Scientist: The target is a bacterial DUF721 domain-containing protein. Which part of its surface does this minibinder cover?

Colleague: It covers the N-terminal tail and the helices that follow, plus part of a later helix. Hydrophobic patches there are bordered by arginines and an aspartate.

Scientist: The target sequence is MQPLRQGDILKRLRHAGIAGPVQASLVLDAFRLYVRSEFPEVTADECEPLFVRGTVLVVRSTNPALMQRLRDQEADITDYINRACGGQVERLQFRAN

The starting binder is HFFFDREEFRRLLEEARRIYGNNKFFRVFEEIYRLFKKQTHENGGYSEEEIEQILRFLFLILRYFFRHFPDERLREFFEDQ

Folding the sequences together gives this model.
Amino acid sequence: MQPLRQGDILKRLRHAGIAGPVQASLVLDAFRLYVRSEFPEVTADECEPLFVRGTVLVVRSTNPALMQRLRDQEADITDYINRACGGQVERLQFRAN
Amino acid sequence: HFFFDREEFRRLLEEARRIYGNNKFFRVFEEIYRLFKKQTHENGGYSEEEIEQILRFLFLILRYFFRHFPDERLREFFEDQ
């Protein structure tokens, strides 16, 4: 029997009737945890993941220095998220609002 | 770098079980966790890295439950404060 992976776990939860976009919610939380660990002085108001569209995670931020640091770490961030959630996030996109 | 604390996860799960033991969705989560634990002992099962990946995923799922069924006794496990 093959060991459970993230996709198998999500399938079982969906079969049990757990509603909503569980995967997308977990992707956002994984991003929050990454930022919290790597940028502990950053508040939620300065940087907040908004939603996933296809392979793009959209992030609200108005801090140019933070945005540049996140862009520089994009590969590390997407690798972390995808390992944590079994997702396919490939890029970050930033918006002011 | 991120470190996942398995002992803290066990404490979280014990407390969540006390709070959500009658919740239908949490019971499904518990069935998944029991199967995962069984598979960690099987030949050809998980590497240590894979175990941590699945535990992190299960933690995120519990955080999702907390968002929908909040309880003050669990707040410390999910918020950095």
């Amino acid at each position: 029997m093959q060991p459970l992976r993230q996709g198998d776990i999500l399938k079982r939860l969906r079969h049990a009737g757990i509603a909503g976009p569980v995967q997308a919610s977990l992707v956002l939380d994984a991003f929050r945890l990454y930022v919290r660990s790597e940028f502990p002085e950053v508040t939620a108001d300065e940087c907040e993941p908004l939603f996933v569209r296809g392979t793009v995670l959209v992030v609200r931020s108005t801090n140019p220095a933070l945005m540049q640091r996140l862009r520089d770490q994009e590969a590390d961030i997407t690798d972390y998220i995808n390992r944590a959630c079994g997702g396919q996030v490939e890029r970050l996109q930033f918006r002011a609002n | 770098h991120f470190f996942f604390d398995r002992e803290e996860f066990r404490r979280l799960l014990e407390e969540a079980r006390r709070i959500y033991g009658n919740n239908k969705f949490f019971r499904v989560f518990e069935e998944i966790y029991r199967l995962f634990k069984k598979q960690t002992h099987e030949n050809g099962g998980y590497s240590e890295e894979e175990i941590e990946q699945i535990l992190r995923f299960l933690f995120l799922i519990l955080r999702y439950f907390f968002r929908h069924f909040p309880d003050e006794r669990l707040r410390e496990f999910f918020e950095d404060q």

What are the answers based on?

Colleague: Every structure and binding outcome here is computed, not measured. Each design is compared with the baseline, the best one so far.

Scientist: What does H68Q do, in the binder's third helix?

Colleague: Predicted binding is essentially unchanged, so the baseline stays. Neither histidine nor glutamine makes a lasting contact with the target, which probably explains the indifference.

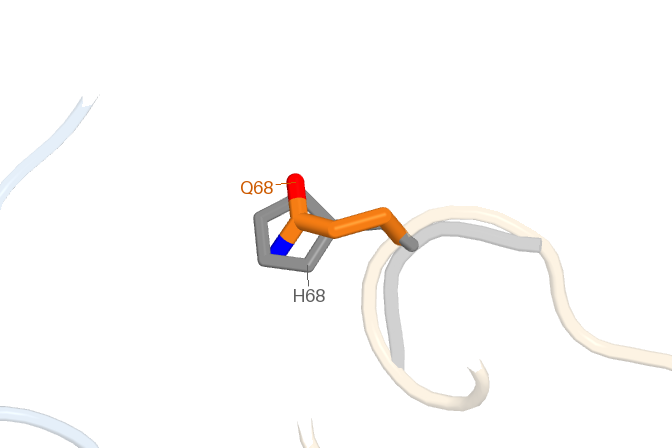
H68Q, with no target residue near enough to draw; close-ups show old side chains in gray, new ones in orange and target residues in blue. The close-ups each come from a single predicted structure, whose polar contacts are dashed; some don't hold up in repeat predictions, and the text doesn't count them.

Scientist: And F2H/Y64D?

Colleague: That design is predicted to bind far more weakly, with no reliable placement on the target. Binder Phe2 lies against target Leu33, Tyr34 and Tyr80 in the baseline, and binder Tyr64 against target Val22 and Ser25. Putting polar or charged groups on these partly greasy patches may be costly, though either mutation could be responsible.

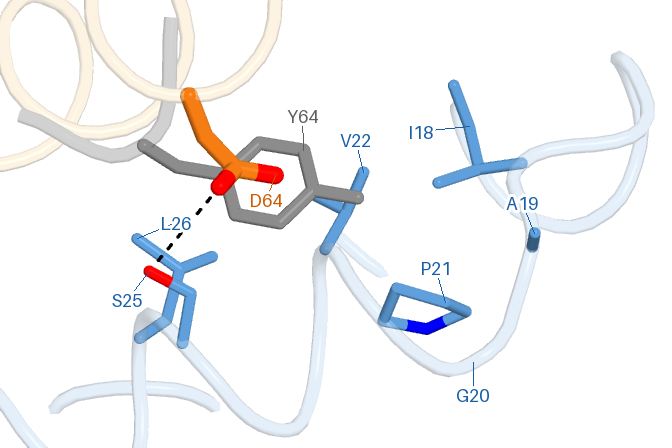
Y64D beside target Ile18, Val22, Ser25 and Leu26.

Scientist: How about L60Y, in the third helix?

Colleague: It scores below the baseline. Binder Leu60 rests against target Asp29, whereas the tyrosine meets Leu26, and the binder loses contact between its Phe2 and target Tyr80. The bigger ring may disturb how the binder sits.

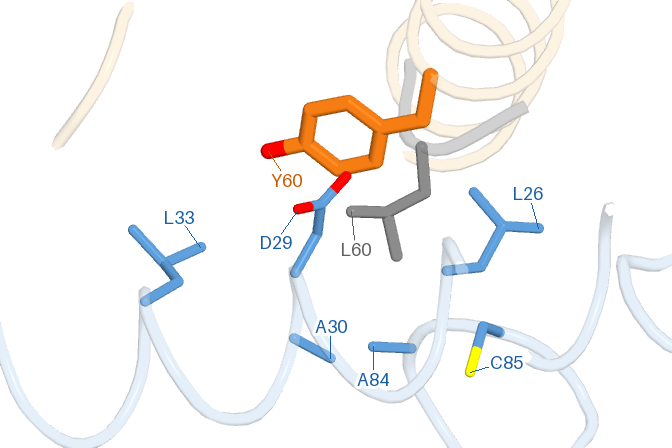
L60Y near target Leu26, Asp29, Ala30 and Leu33.

Scientist: What happens with F2M/F36Y/Y46F/L60Y?

Colleague: Predicted binding is greatly reduced, and the model cannot settle on a complex. L60Y is already unfavorable alone. The other mutations alter binder Phe2, Phe36, which only grazes target Leu4, and Tyr46, which hydrogen-bonds to that leucine's backbone. Their shares cannot be separated.

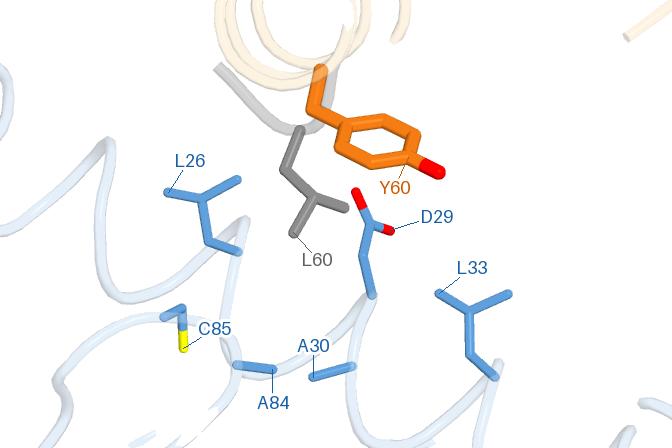
L60Y in this combination, with target Leu26, Asp29, Leu33 and Ala84.

Scientist: What about L35E, in the second helix?

Colleague: It is predicted to bind more tightly and becomes the baseline. Binder Leu35 touches target Met1 and Leu4. Glutamate keeps the Leu4 contact and adds a salt bridge to target Arg12, so it seems to serve both a hydrophobic neighbor and a charged one. Binder Glu8 also pairs with target Arg36.

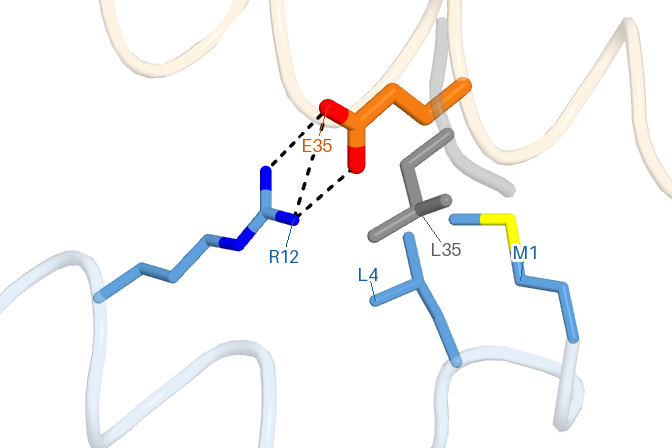
L35E among target Met1, Leu4 and Arg12.

Scientist: How does Y20F/G45L fare?

Colleague: Predicted binding is improved, and both mutations are carried forward. Binder position 20, in the first helix, has no stable target contact with either ring. In the loop, Gly45 brushes target Pro3, while leucine also brushes Met1 and Arg5. Binder Val28 gains contact with target Leu13, but these modest changes do not clearly explain the result.

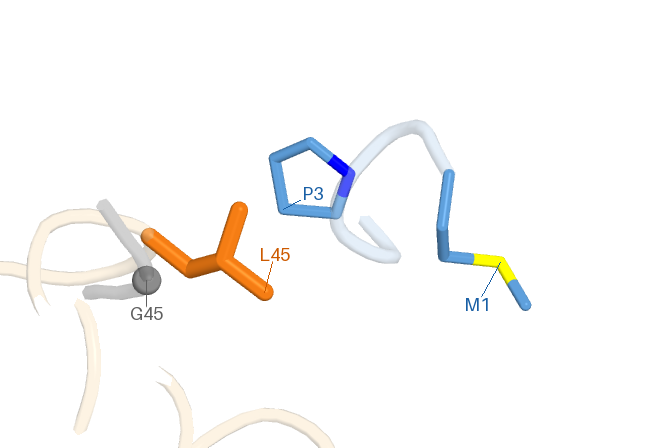
G45L next to target Met1 and Pro3.

Scientist: And if the design has F2M/L60I?

Colleague: It scores far below the baseline. Binder Phe2 loses its hold on target Tyr80, and position 60 no longer contacts target Asp29, Ala30 or Ala84. Isoleucine branches closer to the backbone than leucine and may fit poorly here, but the methionine could matter too.

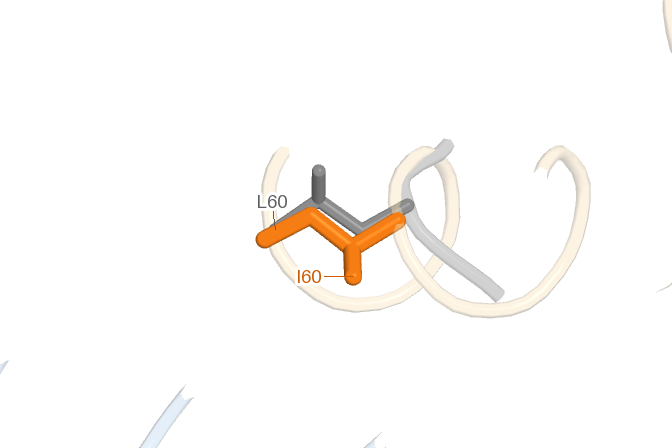
L60I, with the old binder overlaid on the new pose and no target residue near enough to draw.

Scientist: What comes of E35Y/R67Y?

Colleague: The pair is computed to be strongly unfavorable. Binder Tyr35 still touches target Leu4 but cannot form the salt bridge to Arg12. In the third helix, replacing binder Arg67 removes a possible repulsion with target Arg32, but also the packing against it. The binder shifts, perhaps because of those losses.

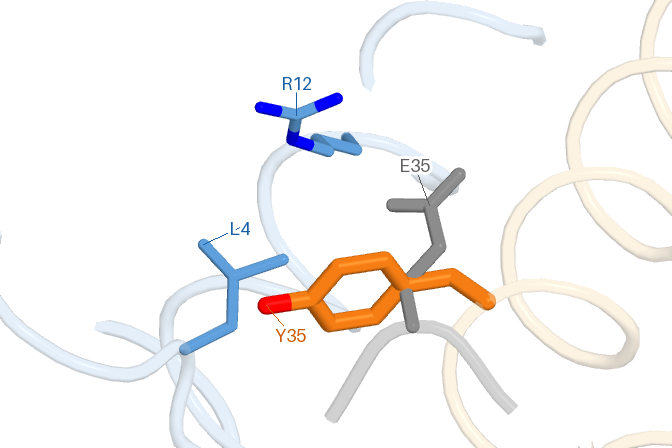
E35Y with target Leu4 and Arg12.

Scientist: How does F2Y/L60F/R63F/Y64F compare?

Colleague: It is predicted to diminish binding sharply, and no trustworthy pose emerges. In the baseline, binder Arg63 pairs with target Asp29, and binder Tyr64 hydrogen-bonds to the backbone of target Ala19. Phenylalanine lacks both the charge and the hydroxyl. Positions 2 and 60 also grow bulkier, so there are several possible causes.

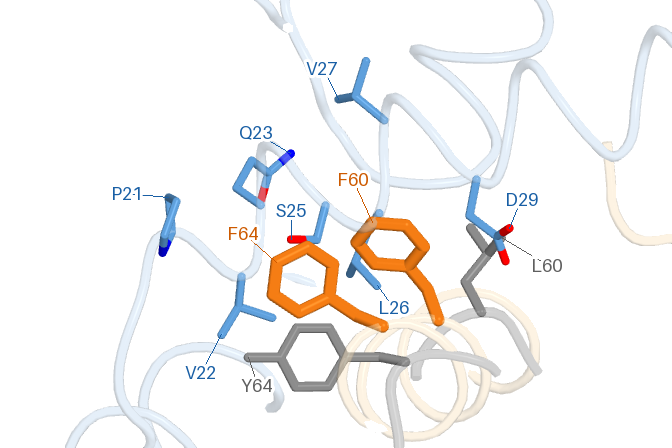
Y64F and L60F overlaid on the earlier pose, near target Val22, Ser25, Leu26 and Asp29.

Scientist: What about E8R/F29T, in the first and second helices?

Colleague: Predicted binding falls a long way. Reversing the charge of binder Glu8 removes its salt bridge with target Arg36. Binder position 29 only skims target Leu13 with either side chain, though losing the ring might loosen the binder's own core. Either could contribute.

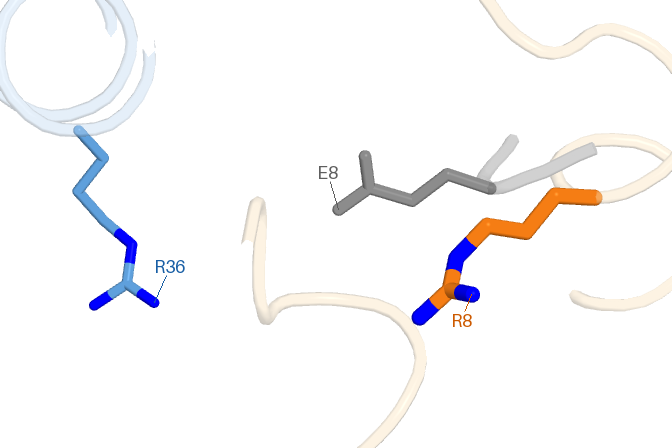
E8R and target Arg36.

Scientist: And I32L, in the second helix?

Colleague: It scores about level with the baseline and is not kept. Both binder side chains contact target Ile9 and Arg12, and leucine trades Leu13 for Leu4. This patch appears to accept either shape.

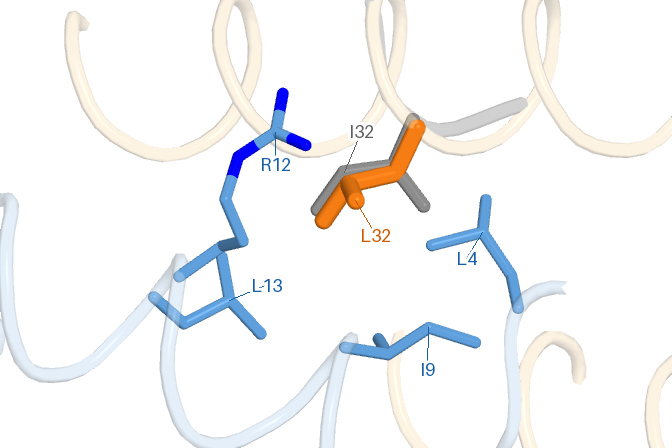
I32L amid target Leu4, Ile9, Arg12 and Leu13.

Scientist: What is the effect of E35D/E50D?

Colleague: The design is predicted to bind much more weakly. Binder Asp35 keeps the salt bridge to target Arg12 but leaves Leu4. In the third helix, Asp50 loses the bridge that Glu50 makes to target Arg5, and the binder moves. Since both charges are preserved, side-chain reach probably matters at one or both sites.

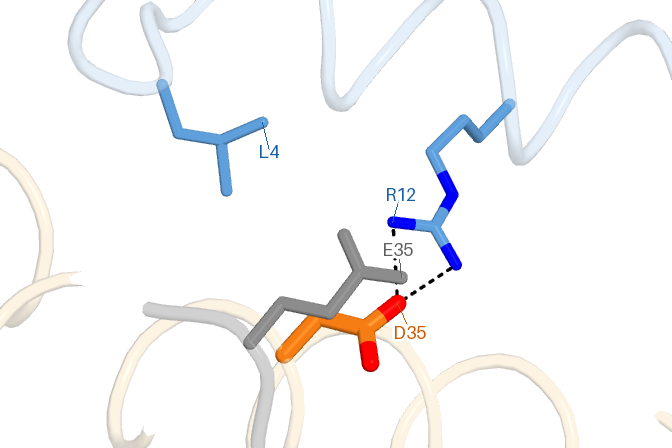
E35D alongside target Leu4 and Arg12.

Scientist: How does L45Y/Y64V turn out?

Colleague: It is computed to be very unfavorable. Binder Tyr45 gains a hydrogen bond to the backbone of target Met1 and sits against Pro3. Binder Val64, however, keeps only target Ser25 and Leu26, giving up Ile18, Val22 and the backbone bond to Ala19. That lost coverage plausibly outweighs the gain, although neither mutation is tested alone.

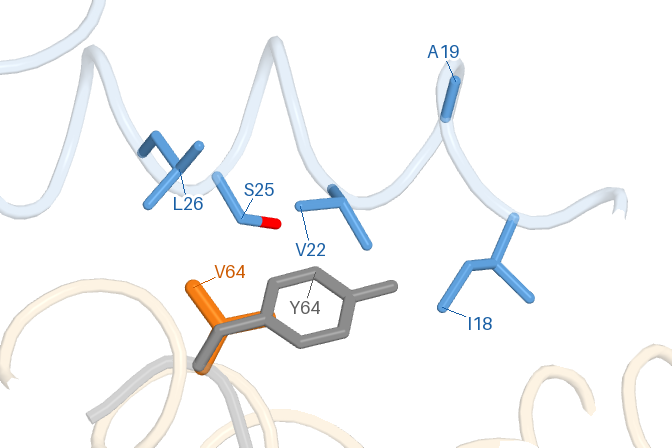
Y64V with target Ile18, Ala19, Val22, Ser25 and Leu26.

Scientist: And Q39N/F57L?

Colleague: Predicted binding is reduced. Binder Gln39, in the second helix, hydrogen-bonds to the backbone of target Gln2 and Leu4, and the shorter asparagine loses those bonds. In the third helix, binder Leu57 keeps the contacts of Phe57 with target Gln6, Ile9 and Cys85, but exchanges Leu26 for Leu10. Either shortening could account for the drop.

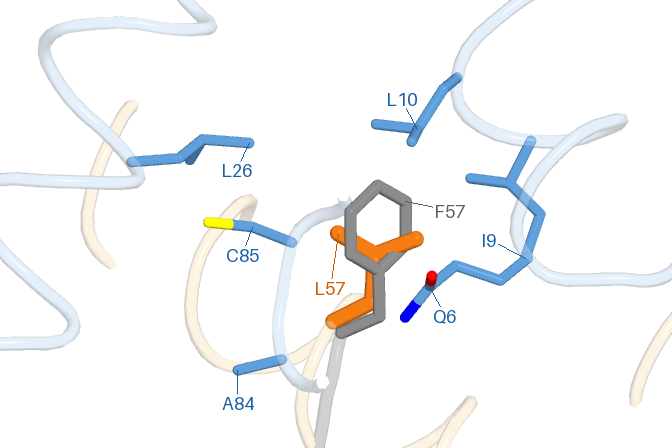
F57L surrounded by target Gln6, Ile9, Leu10, Leu26 and Cys85.

Scientist: What does L58F do, next door?

Colleague: It scores well below the baseline, a large drop. Both side chains touch target Ile9, but binder Val28 parts from target Leu13, and binder Ile54 from target Arg5. The ring may crowd the binder's helices, though the local contact alone does not explain the result.

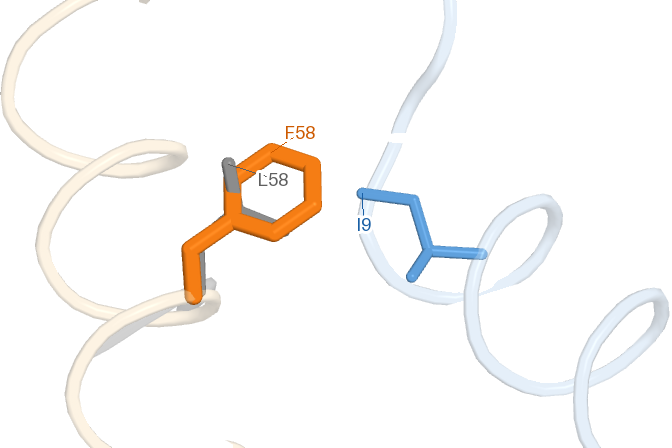
L58F beside target Ile9.

Scientist: What about E31F/R63Q?

Colleague: Together they are predicted to diminish binding greatly. Binder position 31, in the second helix, hardly reaches target Arg12 before or after. Binder Gln63 loses the arginine's salt bridge to target Asp29 and most of its contact with Leu33. That is the more visible cause, but removing an acid near Arg12 may also count.

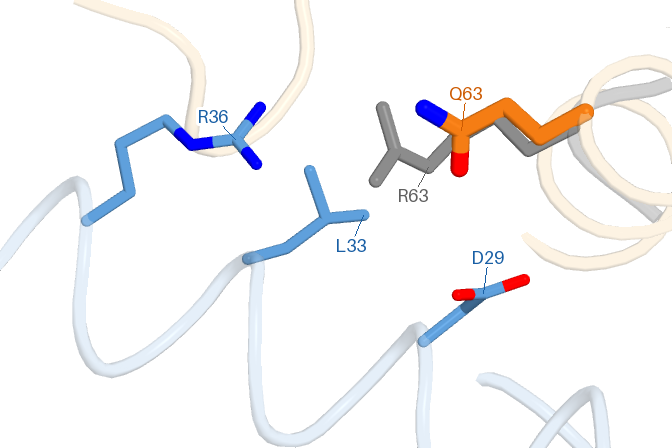
R63Q near target Asp29, Leu33 and Arg36.

Scientist: How does F2L/L55F/R56Y/I61L fare?

Colleague: This design is predicted to bind more tightly and becomes the baseline. In the third helix, binder Tyr56 keeps the arginine's contacts with target Tyr80 and Ala84, adds Leu33, and hydrogen-bonds to Tyr80. Binder Leu2 retains Tyr80 and gains Ala84. Binder Leu61 touches target Leu13 and Leu26, as isoleucine does, and position 55 stays off the interface. Fuller coverage around target Tyr80 may explain the gain, but no single mutation can be credited.

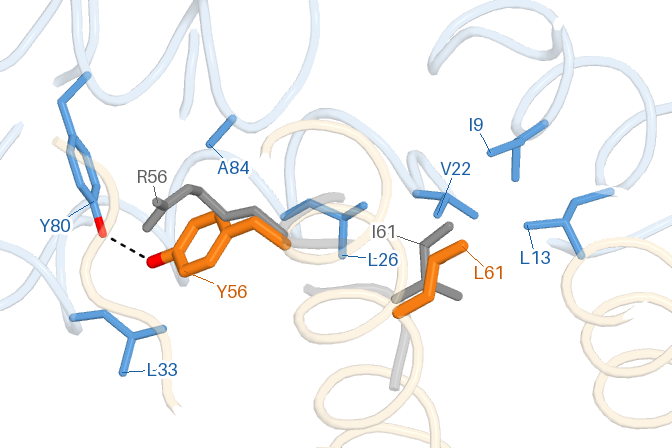
I61L and R56Y with target Leu13, Leu26, Leu33, Tyr80 and Ala84.

Scientist: And F3I/Q39F?

Colleague: Predicted binding is much reduced, and the binder's placement becomes uncertain. In the baseline, binder Phe3, near the N-terminus, spreads over target Tyr34, Ser37, Glu38 and Tyr80, which isoleucine may be too small to do. A phenylalanine at 39 cannot make glutamine's hydrogen bonds to the target's tail. Both are plausible costs.

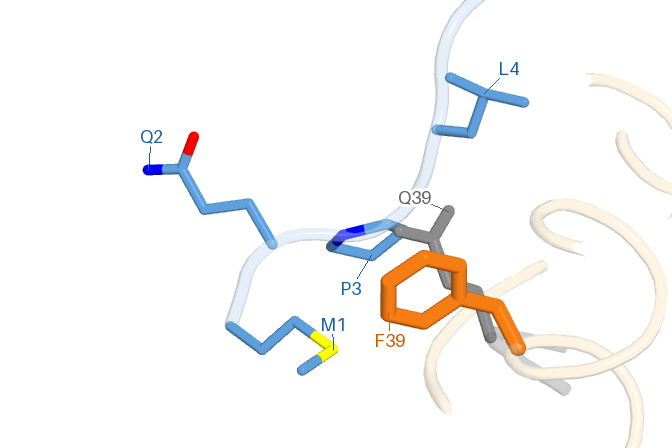
Q39F by target Met1, Gln2, Pro3 and Leu4.

Scientist: What happens with F25V/I32A/E50M/R63K?

Colleague: It scores far below the baseline, without a dependable pose. The mutations shrink binder Phe25, which covers target Ala16, Gly17 and Ile18, and binder Ile32, which meets target Ile9 and Arg12. They also remove the acid that pairs with target Arg5 and change the base that pairs with target Asp29. The individual effects are unknown.

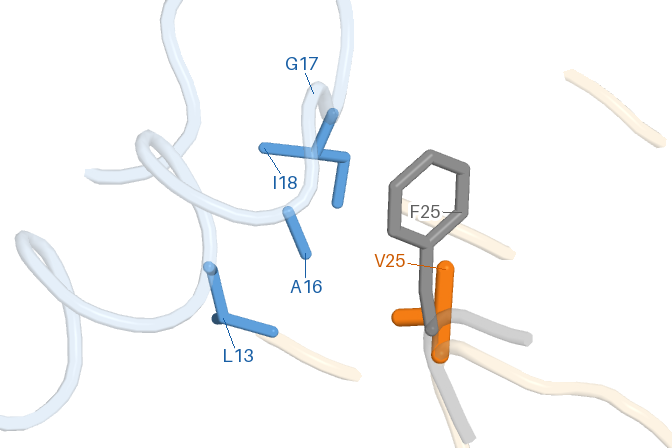
F25V overlaid on the earlier pose, near target Leu13, Ala16, Gly17 and Ile18.

Scientist: Which design is best overall?

Colleague: It is the one combining L35E, Y20F/G45L and F2L/L55F/R56Y/I61L. It is predicted to bind far more tightly than the starting design, with a confidently modelled interface.

Its sequence is HLFFDREEFRRLLEEARRIFGNNKFFRVFEEIYREFKKQTHENGLYSEEEIEQIFYFLFLLLRYFFRHFPDERLREFFEDQ

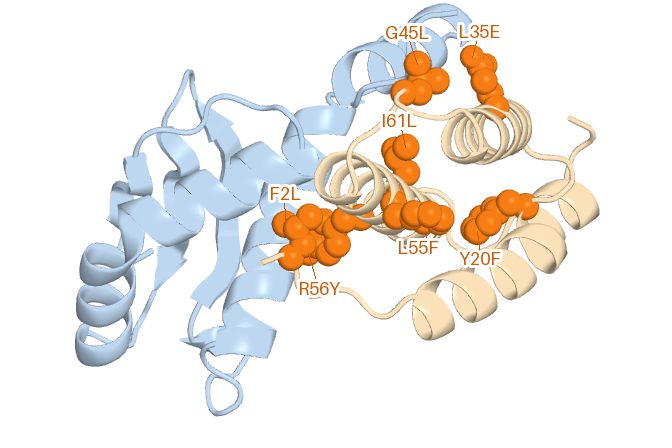
The whole final complex, with the target in pale blue, the binder in pale orange and side chains that differ from the start as orange spheres.

Scientist: So what does this target want from a binder?

Colleague: The predictions favor a closely fitted hydrophobic center. Binder Phe57, Leu60 and Leu61 gather around target Leu26, and isoleucine or leucine at 32 meets target Ile9. Aromatic side chains at binder 25 and 64 flank target Ile18, while binder Leu2, Phe3 and Tyr56 surround target Tyr80.

At the edges, they favor long polar side chains: binder Glu35 for target Arg12, Glu50 for Arg5, and Arg63 and Arg67 for Asp29. Binder Gln39 and Tyr46 hydrogen-bond to the backbone of the target's tail.

They disfavor a larger aromatic ring in place of binder Leu58 or Leu60. Shortening the polar side chains, removing their charge pairings or shrinking the rings at 3, 25 and 64 also looks best avoided, though that evidence comes from combined mutations.